Refining a nanobody against an NTF2 fold immunity protein

The target, an NTF2 fold immunity protein from the Chryseobacterium group: MKIYLFFLLIVLSCNKKEEVSKYNYQNLSGQEKSQKAIEIAEEKFNEVYGKETMAKEQPLKAKKINDSVWFVSGTFNSKGFGGVAFGEVDVKNQRVIKYSHGE

The starting nanobody, numbered sequentially like the target: QVQLVETGGGLVQAGGSLRLSCAASGNNIGTSTMGWFRQAPGKQRELVAAIQPYIEPYYADSVKGRFTISRDNTKGSVYLQMNSLKPEDTAVYYCAASRSVSPGTKTIYWGRGTQVTVSS

Predicted structure:
Amino acid sequence: MKIYLFFLLIVLSCNKKEEVSKYNYQNLSGQEKSQKAIEIAEEKFNEVYGKETMAKEQPLKAKKINDSVWFVSGTFNSKGFGGVAFGEVDVKNQRVIKYSHGE
Amino acid sequence: QVQLVETGGGLVQAGGSLRLSCAASGNNIGTSTMGWFRQAPGKQRELVAAIQPYIEPYYADSVKGRFTISRDNTKGSVYLQMNSLKPEDTAVYYCAASRSVSPGTKTIYWGRGTQVTVSS
């Protein structure tokens, strides 16, 4: 009888961890959405253009387009005259809609 | 492959205006980042303004609100409208274009420069 009670407590603990991973867009502030847009875009830009290239174009900046879509772009600087990465991010659905890199 | 020709430099009194033009030619120039650099005597060449498709233009802090970069992608031309000129704006102004074959490999093409002199 006592063994079944101990096993039940372990199962309840595991269920709580699974719920913590859920993304809740509606609870994000505008600043948190902006930061999330940068994170989503950076992952894509690193995959496509490489981490070395993207390191030269930091910081990434986000500008709101509408309620769920943000424009993210790299930063021009004198050390790296030339194009920077840019794209549109759907923060609600956590995906990059469009992306490109300037020359 | 890319040729850049600046025009519009000259002598102007402080508070005046000039419009620099850069005629650019070459394959796929419309997708290049383009910009204006300047170099005063005894100083390092500095980026003044840059423009890329779909991105807000860049301006050096010293020229924000006074200078405006613009681009005619159809002609491959870039312009620098310089208003409220100061003696410290005196420099040779160079048009530049960036071309990239692949990420991390780029070539910067330079014009010959045009002199801008702002007198007190």
């Amino acid at each position: 009888m006592k063994i079944y009670l101990f096993f039940l407590l372990i199962v309840l603990s595991c269920n709580k961890k699974e719920e913590v991973s859920k993304y809740n867009y509606q609870n994000l502030s505008g600043q948190e959405k902006s930061q999330k847009a940068i994170e989503i875009a950076e992952e894509k830009f690193n995959e496509v253009y490489g981490k070395e290239t993207m390191a030269k174009e930091q910081p990434l900046k986000a500008k709101k387009i509408n309620d769920s879509v943000w424009f993210v772009s790299g930063t021009f600087n004198s050390k790296g005259f030339g194009g920077v990465a840019f794209g549109e991010v759907d923060v609600k659905n956590q995906r990059v809609i469009k992306y490109s890199h300037g020359e | 492959q890319v040729q850049l020709v600046e025009t519009g430099g000259g002598l102007v009194q402080a508070g005046g205006s000039l419009r620099l033009s850069c005629a650019a030619s070459g394959n796929n120039i419309g997708t290049s980042t383009m910009g204006w650099f300047r170099q005063a005597p005894g100083k390092q060449r500095e980026l003044v303004a840059a423009i890329q498709p779909y991105i807000e233009p860049y301006y050096a802090d010293s020229v924000k609100g006074r200078f405006t970069i613009s681009r005619d992608n159809t002609k491959g031309s870039v312009y620098l409208q310089m208003n409220s000129l100061k003696p410290e704006d005196t420099a040779v102004y160079y048009c530049a274009a960036s071309r990239s074959v692949s990420p991390g490999t780029k070539t910067i093409y330079w014009g010959r420069g045009t002199q801008v002199t702002v007198s007190s």

Every structure and change in binding described here is computed, not measured.

1. The binder's Ser98, in CDR3, rests against target Phe81 and hydrogen-bonds to the backbone of target Glu103. Is S98T a favourable change? The prediction is neutral, so the starting design remains the parent, the best design so far. Threonine keeps both interactions and also reaches target Gly82, to no evident benefit.

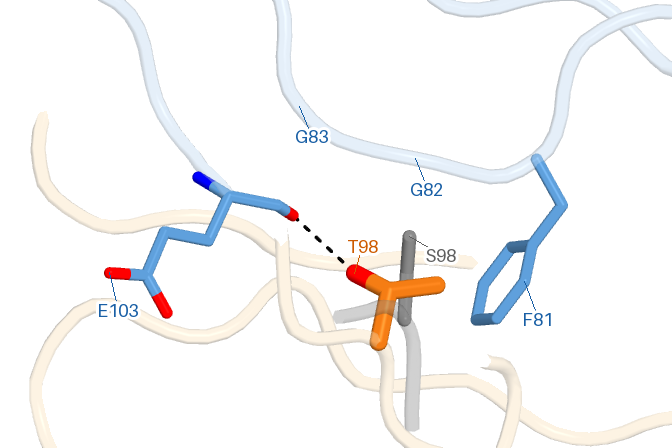
S98T near target Phe81, Gly82 and Glu103, with the old side chain gray, the new one orange and target residues blue. In every panel, a dashed line is a polar contact in that particular model; a bond that most other predictions lack is treated as absent in the text.

2. Ile55, in the binder's CDR2, lies against target Phe71, Phe76 and Phe86. Does I55V compromise recognition? No, predicted recognition is essentially unaffected, and the parent stays. Valine loses target Phe71 but meets Ser73 and Val84, so a smaller branched hydrocarbon seems adequate here.

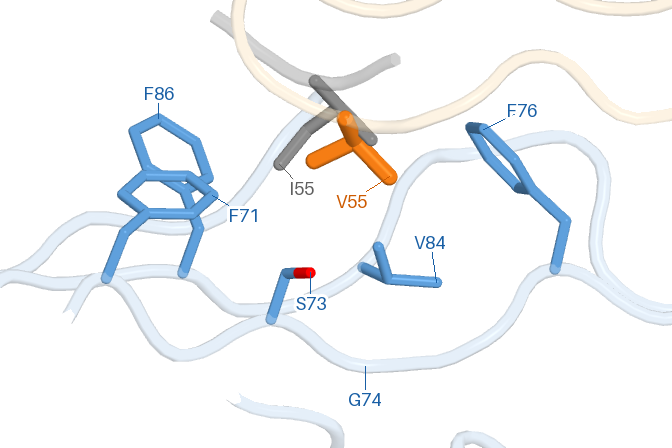
I55V among target Phe71, Ser73, Phe76, Val84 and Phe86.

3. The binder's Thr31, in CDR1, hydrogen-bonds to target Glu103. Could you tell me whether T31F improves predicted affinity? No, it drops, and the variant has no reliably modelled placement. Phenylalanine adds bulk and lacks the hydroxyl, and either could be responsible.

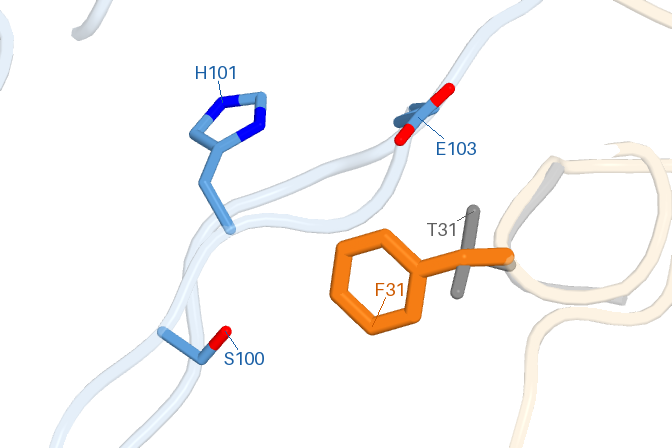
T31F laid onto the parent's pose, near target Ser100, His101 and Glu103.

4. Next door, the binder's Ser32 only grazes target Glu103. Would you call S32W favourable? No, it is predicted to be unfavourable, again without a trustworthy pose. There may be too little room for an indole ring.

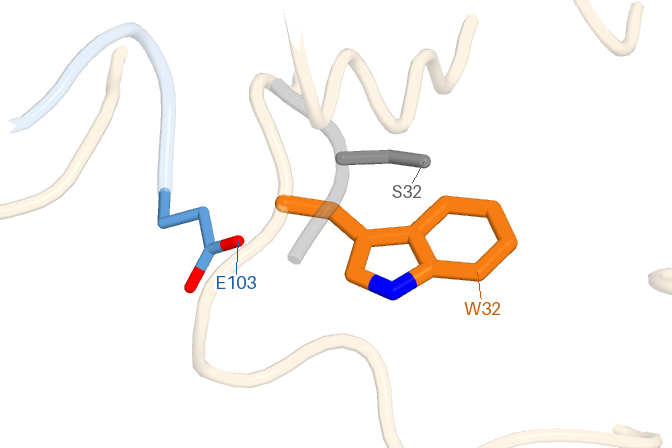
S32W beside target Glu103.

5. The binder's Tyr54, in CDR2, leans on target Phe86. Does Y54P compromise recognition? No, predicted recognition improves, and this variant becomes the parent. Proline touches target Phe71 as well as Phe86, while the backbone of binder Ser100 gains a hydrogen bond to target Glu103. The compact ring may fit the aromatic surface while steadying the loop.

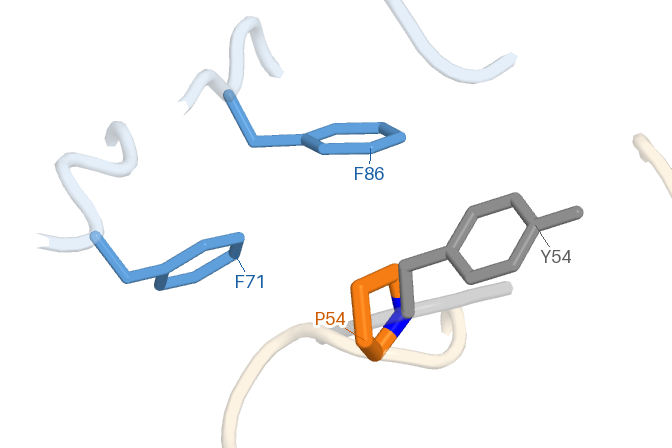
Y54P with target Phe71 and Phe86.

6. Back at the binder's Ser32, on the fringe of target Glu103, does S32D improve predicted affinity? No, it falls. Aspartate makes little contact itself, and binder Thr31 and Ser98 lose their hydrogen bonds to that glutamate. Repulsion between the acids is plausible; together with the tryptophan result, this suggests the position suits something small and uncharged.

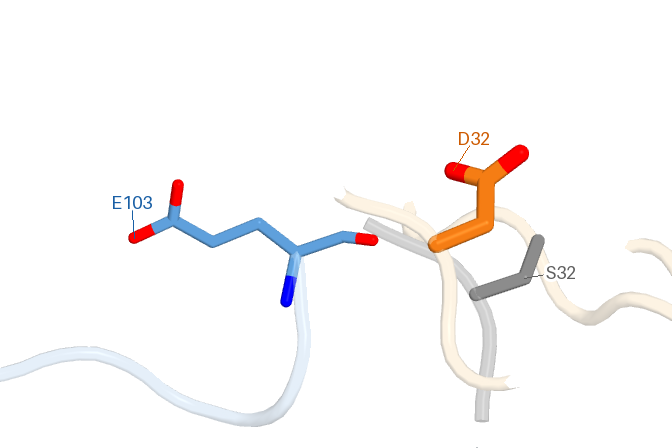
S32D beside target Glu103.

7. The binder's Gly35, in CDR1, scarcely meets target Phe81. Is G35Q a change for the better? It is predicted to be neither helpful nor harmful, and is not kept. Glutamine hydrogen-bonds to the backbone of target Gly82, and binder Trp110 reaches target Phe81, but binder Thr31 loses its bonds to target Glu103. Gains and losses apparently cancel.

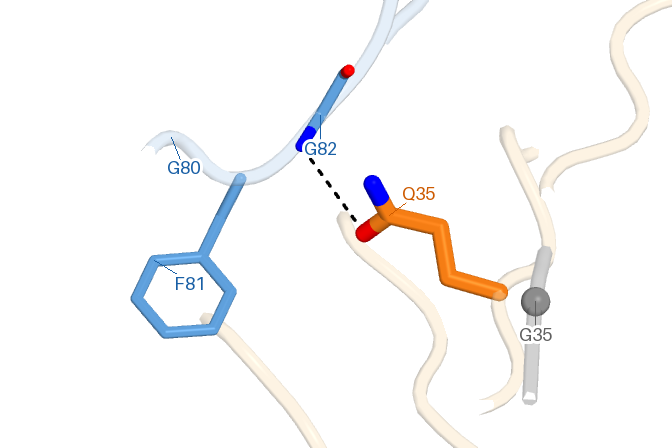
G35Q near target Gly80, Phe81 and Gly82.

8. In the parent, CDR2 residue Ala50 only brushes target Phe81. Does A50D compromise recognition? Yes, in the prediction it does. Aspartate reaches target Phe76 and Phe81, but shielding a charge from water against these rings probably costs more than the contact returns.

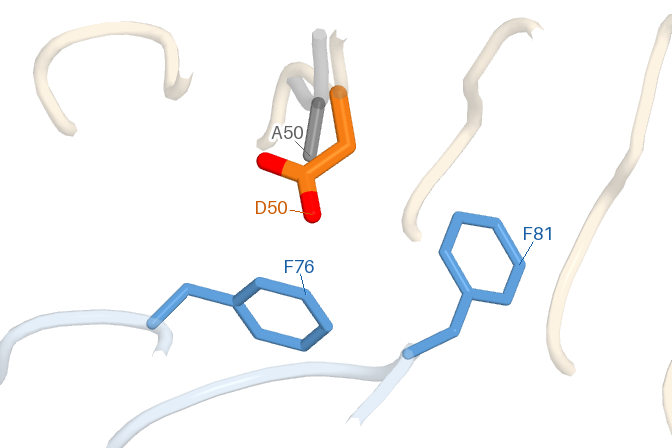
A50D with target Phe76 and Phe81.

9. Binder Ser98 still touches target Phe81 and bonds to the backbone of target Glu103. With Pro54 now present, does S98T improve predicted affinity? No, it drops. Threonine keeps the same interactions, so the contacts do not explain the decline. A replacement that is neutral in one parent need not be neutral in another.

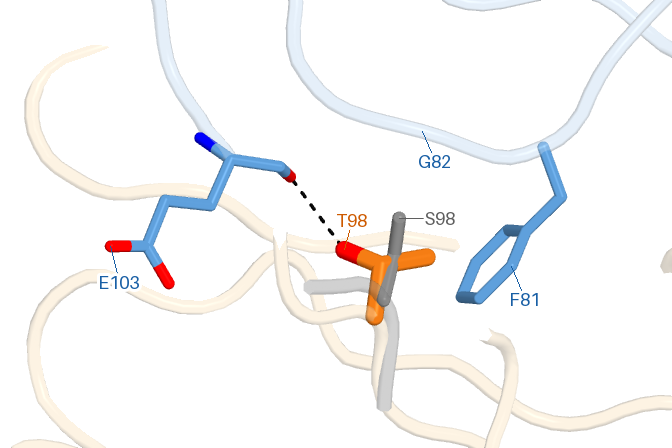
S98T near target Phe81, Gly82 and Glu103.

10. The binder's Thr33, in CDR1, sits against target Phe76, Phe81 and Gly82 and hydrogen-bonds to the backbone of Gly83. Could you say whether T33I is favourable? No, the prediction is unfavourable. Isoleucine preserves the packing but cannot make that bond, and binder Thr31 loses its bonds to target Glu103. The hydroxyl appears to matter.

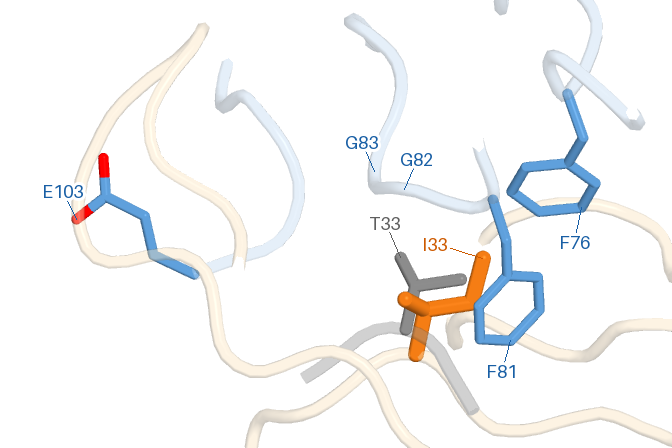
T33I among target Phe76, Phe81, Gly82 and Gly83.

11. Consider binder Ser98 again, between target Phe81 and Glu103. Does S98N compromise recognition? Yes, predicted recognition suffers. Asparagine bonds to the backbones of both, but the surrounding network rearranges: although new bonds form, binder Arg99 loses its salt bridge to target Glu103, and binder Thr31 and Ser100 lose hydrogen bonds to it. Serine may fit this spot with the least disturbance.

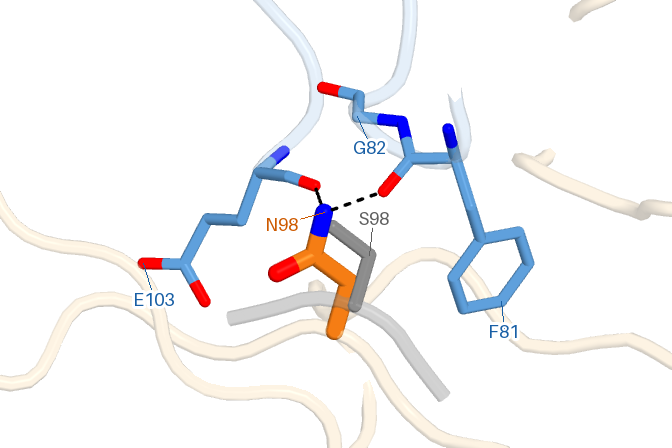
S98N near target Phe81, Gly82 and Glu103.

12. Binder Ala50 remains just within reach of target Phe81. Would A50T improve predicted affinity? Yes, it rises, and this variant, carrying Y54P/A50T, becomes the parent. Threonine nestles against target Phe76 and Phe81, and binder Tyr58 reaches target Asn77, although binder Thr33 and Leu47 lose touch with Phe81. Aspartate met the same rings, so the advantage probably lies in filling the space without a charge.

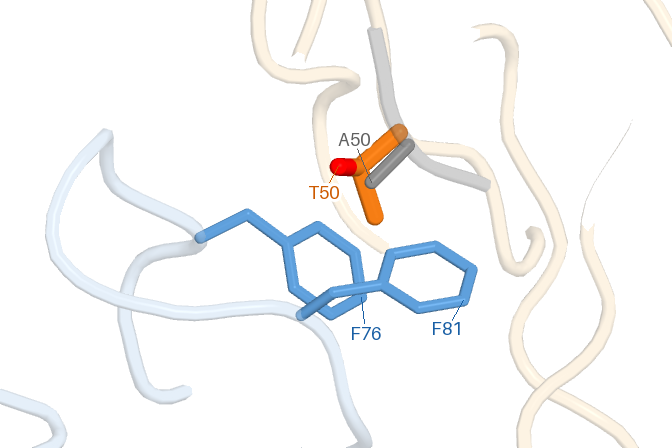
A50T with target Phe76 and Phe81.

13. In this parent, binder Ile55 spans target Phe71, Ser73, Phe76, Val84 and Phe86. Is I55G favourable? No, it is predicted to be strongly unfavourable, and no dependable pose emerges. Valine was tolerated earlier, but glycine likely leaves this hydrophobic patch uncovered and loosens the loop.

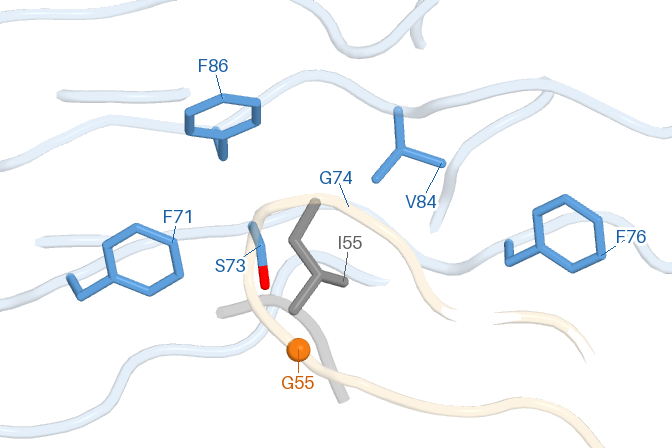
I55G among target Phe71, Ser73, Phe76, Val84 and Phe86.

14. The binder's Tyr58, in CDR2, lies along target Phe76, Asn77 and Ser78. Does Y58V compromise recognition? Yes, severely, according to the prediction. Valine retains only target Phe76, and the salt bridge from binder Glu56 to target Lys61 disappears. Valine is probably too short to cover this loop.

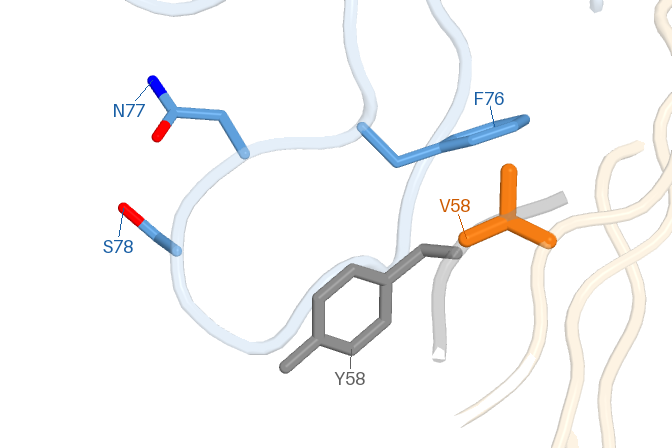
Y58V beside target Phe76, Asn77 and Ser78.

15. Binder Thr33 now touches target Phe76 and Gly82 and bonds to the backbone of Gly83. Can you tell whether T33S improves predicted affinity? No, it drops sharply. Serine bonds to the backbone of target Gly82 instead and loses Phe76, and binder Glu56 again loses its salt bridge. Threonine's methyl group may both supply packing and aim the hydroxyl.

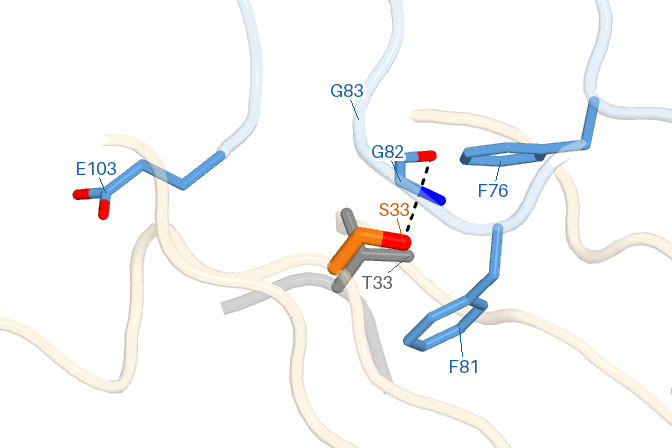
T33S among target Phe76, Phe81, Gly82 and Gly83.

16. Returning to binder Tyr58 and its contacts with target Phe76, Asn77 and Ser78, is Y58K favourable? No, it is unfavourable in the prediction. Like valine, lysine keeps only target Phe76. Length alone evidently does not substitute for the broad, flat ring.

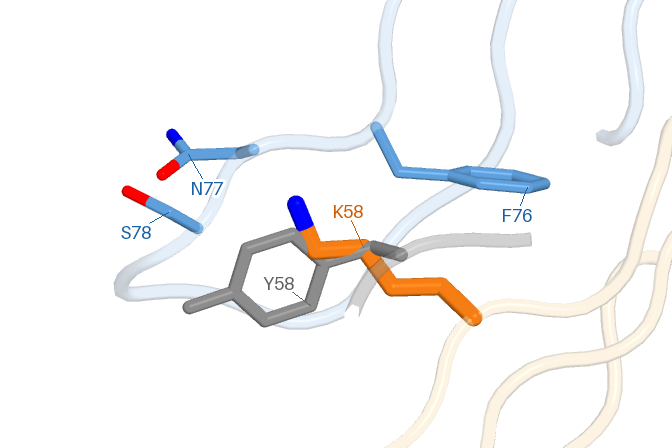
Y58K beside target Phe76, Asn77 and Ser78.

17. The binder's Gln52, in CDR2, rests on target Phe76. Does Q52P compromise recognition? Yes, the predicted loss is large. Proline leaves that ring and merely skims target Gly82, while binder Thr33 also loses target Phe76 and binder Tyr58 loses target Asn77. The backbone constraint that may help at position 54 possibly distorts the loop here.

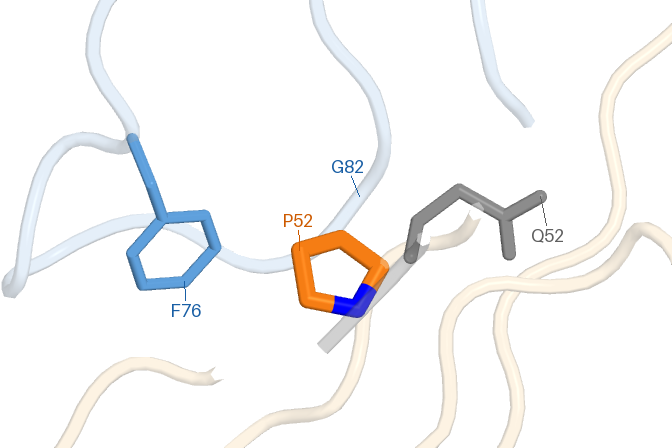
Q52P near target Phe76 and Gly82.

18. What of T33N, at the binder threonine that touches target Phe76 and Gly82 and bonds to Gly83: does predicted affinity improve? No, it falls steeply, and the variant cannot be placed with confidence. With the isoleucine and serine results, this suggests the site needs both threonine's branched shape and its hydroxyl.

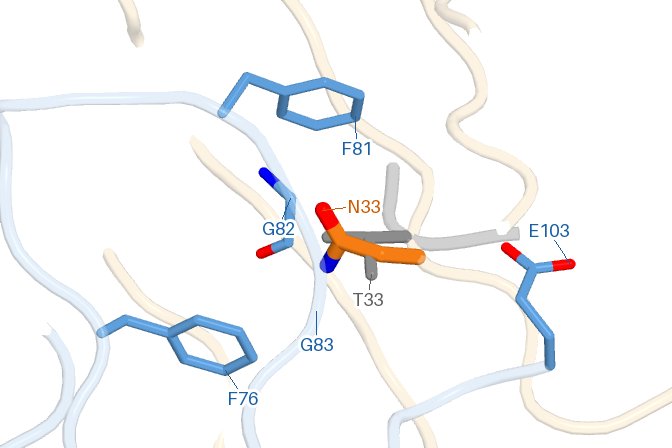
T33N among target Phe76, Phe81, Gly82 and Gly83.

19. The binder's Thr107, in CDR3, makes no lasting contact with the target. Is T107I a favourable change? Yes, it is predicted to be favourable, and it is kept. Isoleucine makes no lasting contact either, though neighbouring binder Lys106 now meets target Gly82. An effect on loop shape is possible, but the contacts leave the reason uncertain.

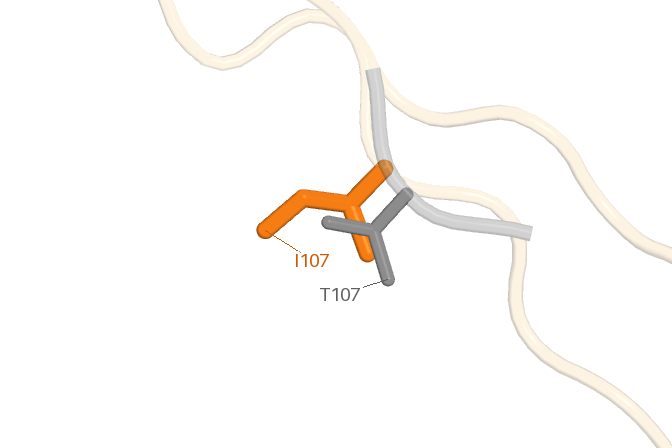
T107I, with no target residue close enough to be drawn.

The best design carries A50T/Y54P/T107I. It has a confidently modelled interface and is predicted to bind far better than the starting nanobody.

Its sequence: QVQLVETGGGLVQAGGSLRLSCAASGNNIGTSTMGWFRQAPGKQRELVATIQPPIEPYYADSVKGRFTISRDNTKGSVYLQMNSLKPEDTAVYYCAASRSVSPGTKIIYWGRGTQVTVSS

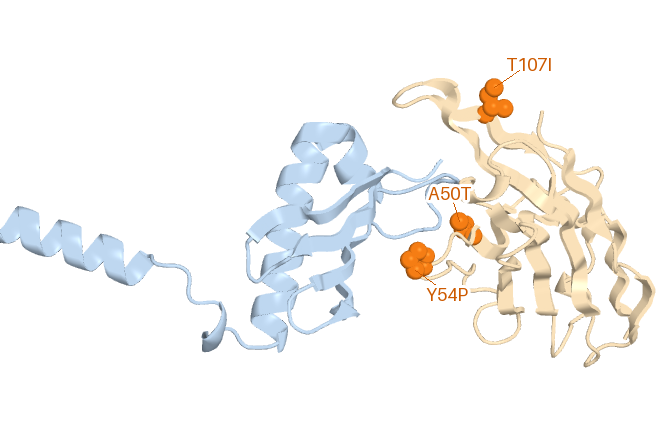
The final complex, with the target pale blue, the binder pale orange and the side chains that differ from the start as orange spheres.

For this target, the predictions favour covering its phenylalanines with well-fitted, uncharged side chains. The patch around target Phe71, Val84 and Phe86 suits proline at binder position 54 and a branched hydrocarbon at 55. Target Phe76 and the adjoining loop suit threonine at binder positions 33 and 50, glutamine at 52 and tyrosine at 58, with Thr33 also bonding to the target backbone. Target Phe81 is enclosed by binder Phe37, Thr50, Ala96, Ser98 and Ile108.

On the polar side, the predictions favour keeping binder Thr31, Ser98, Arg99 and Ser100 around target Glu103, and binder Glu56 opposite target Lys61. Isoleucine is preferred at binder position 107, despite lying outside the contact surface. The binder changes to avoid are bulky rings at 31 or 32, acids at 32 or 50, proline at 52, glycine at 55, and giving up Thr33, Tyr58 or Ser98.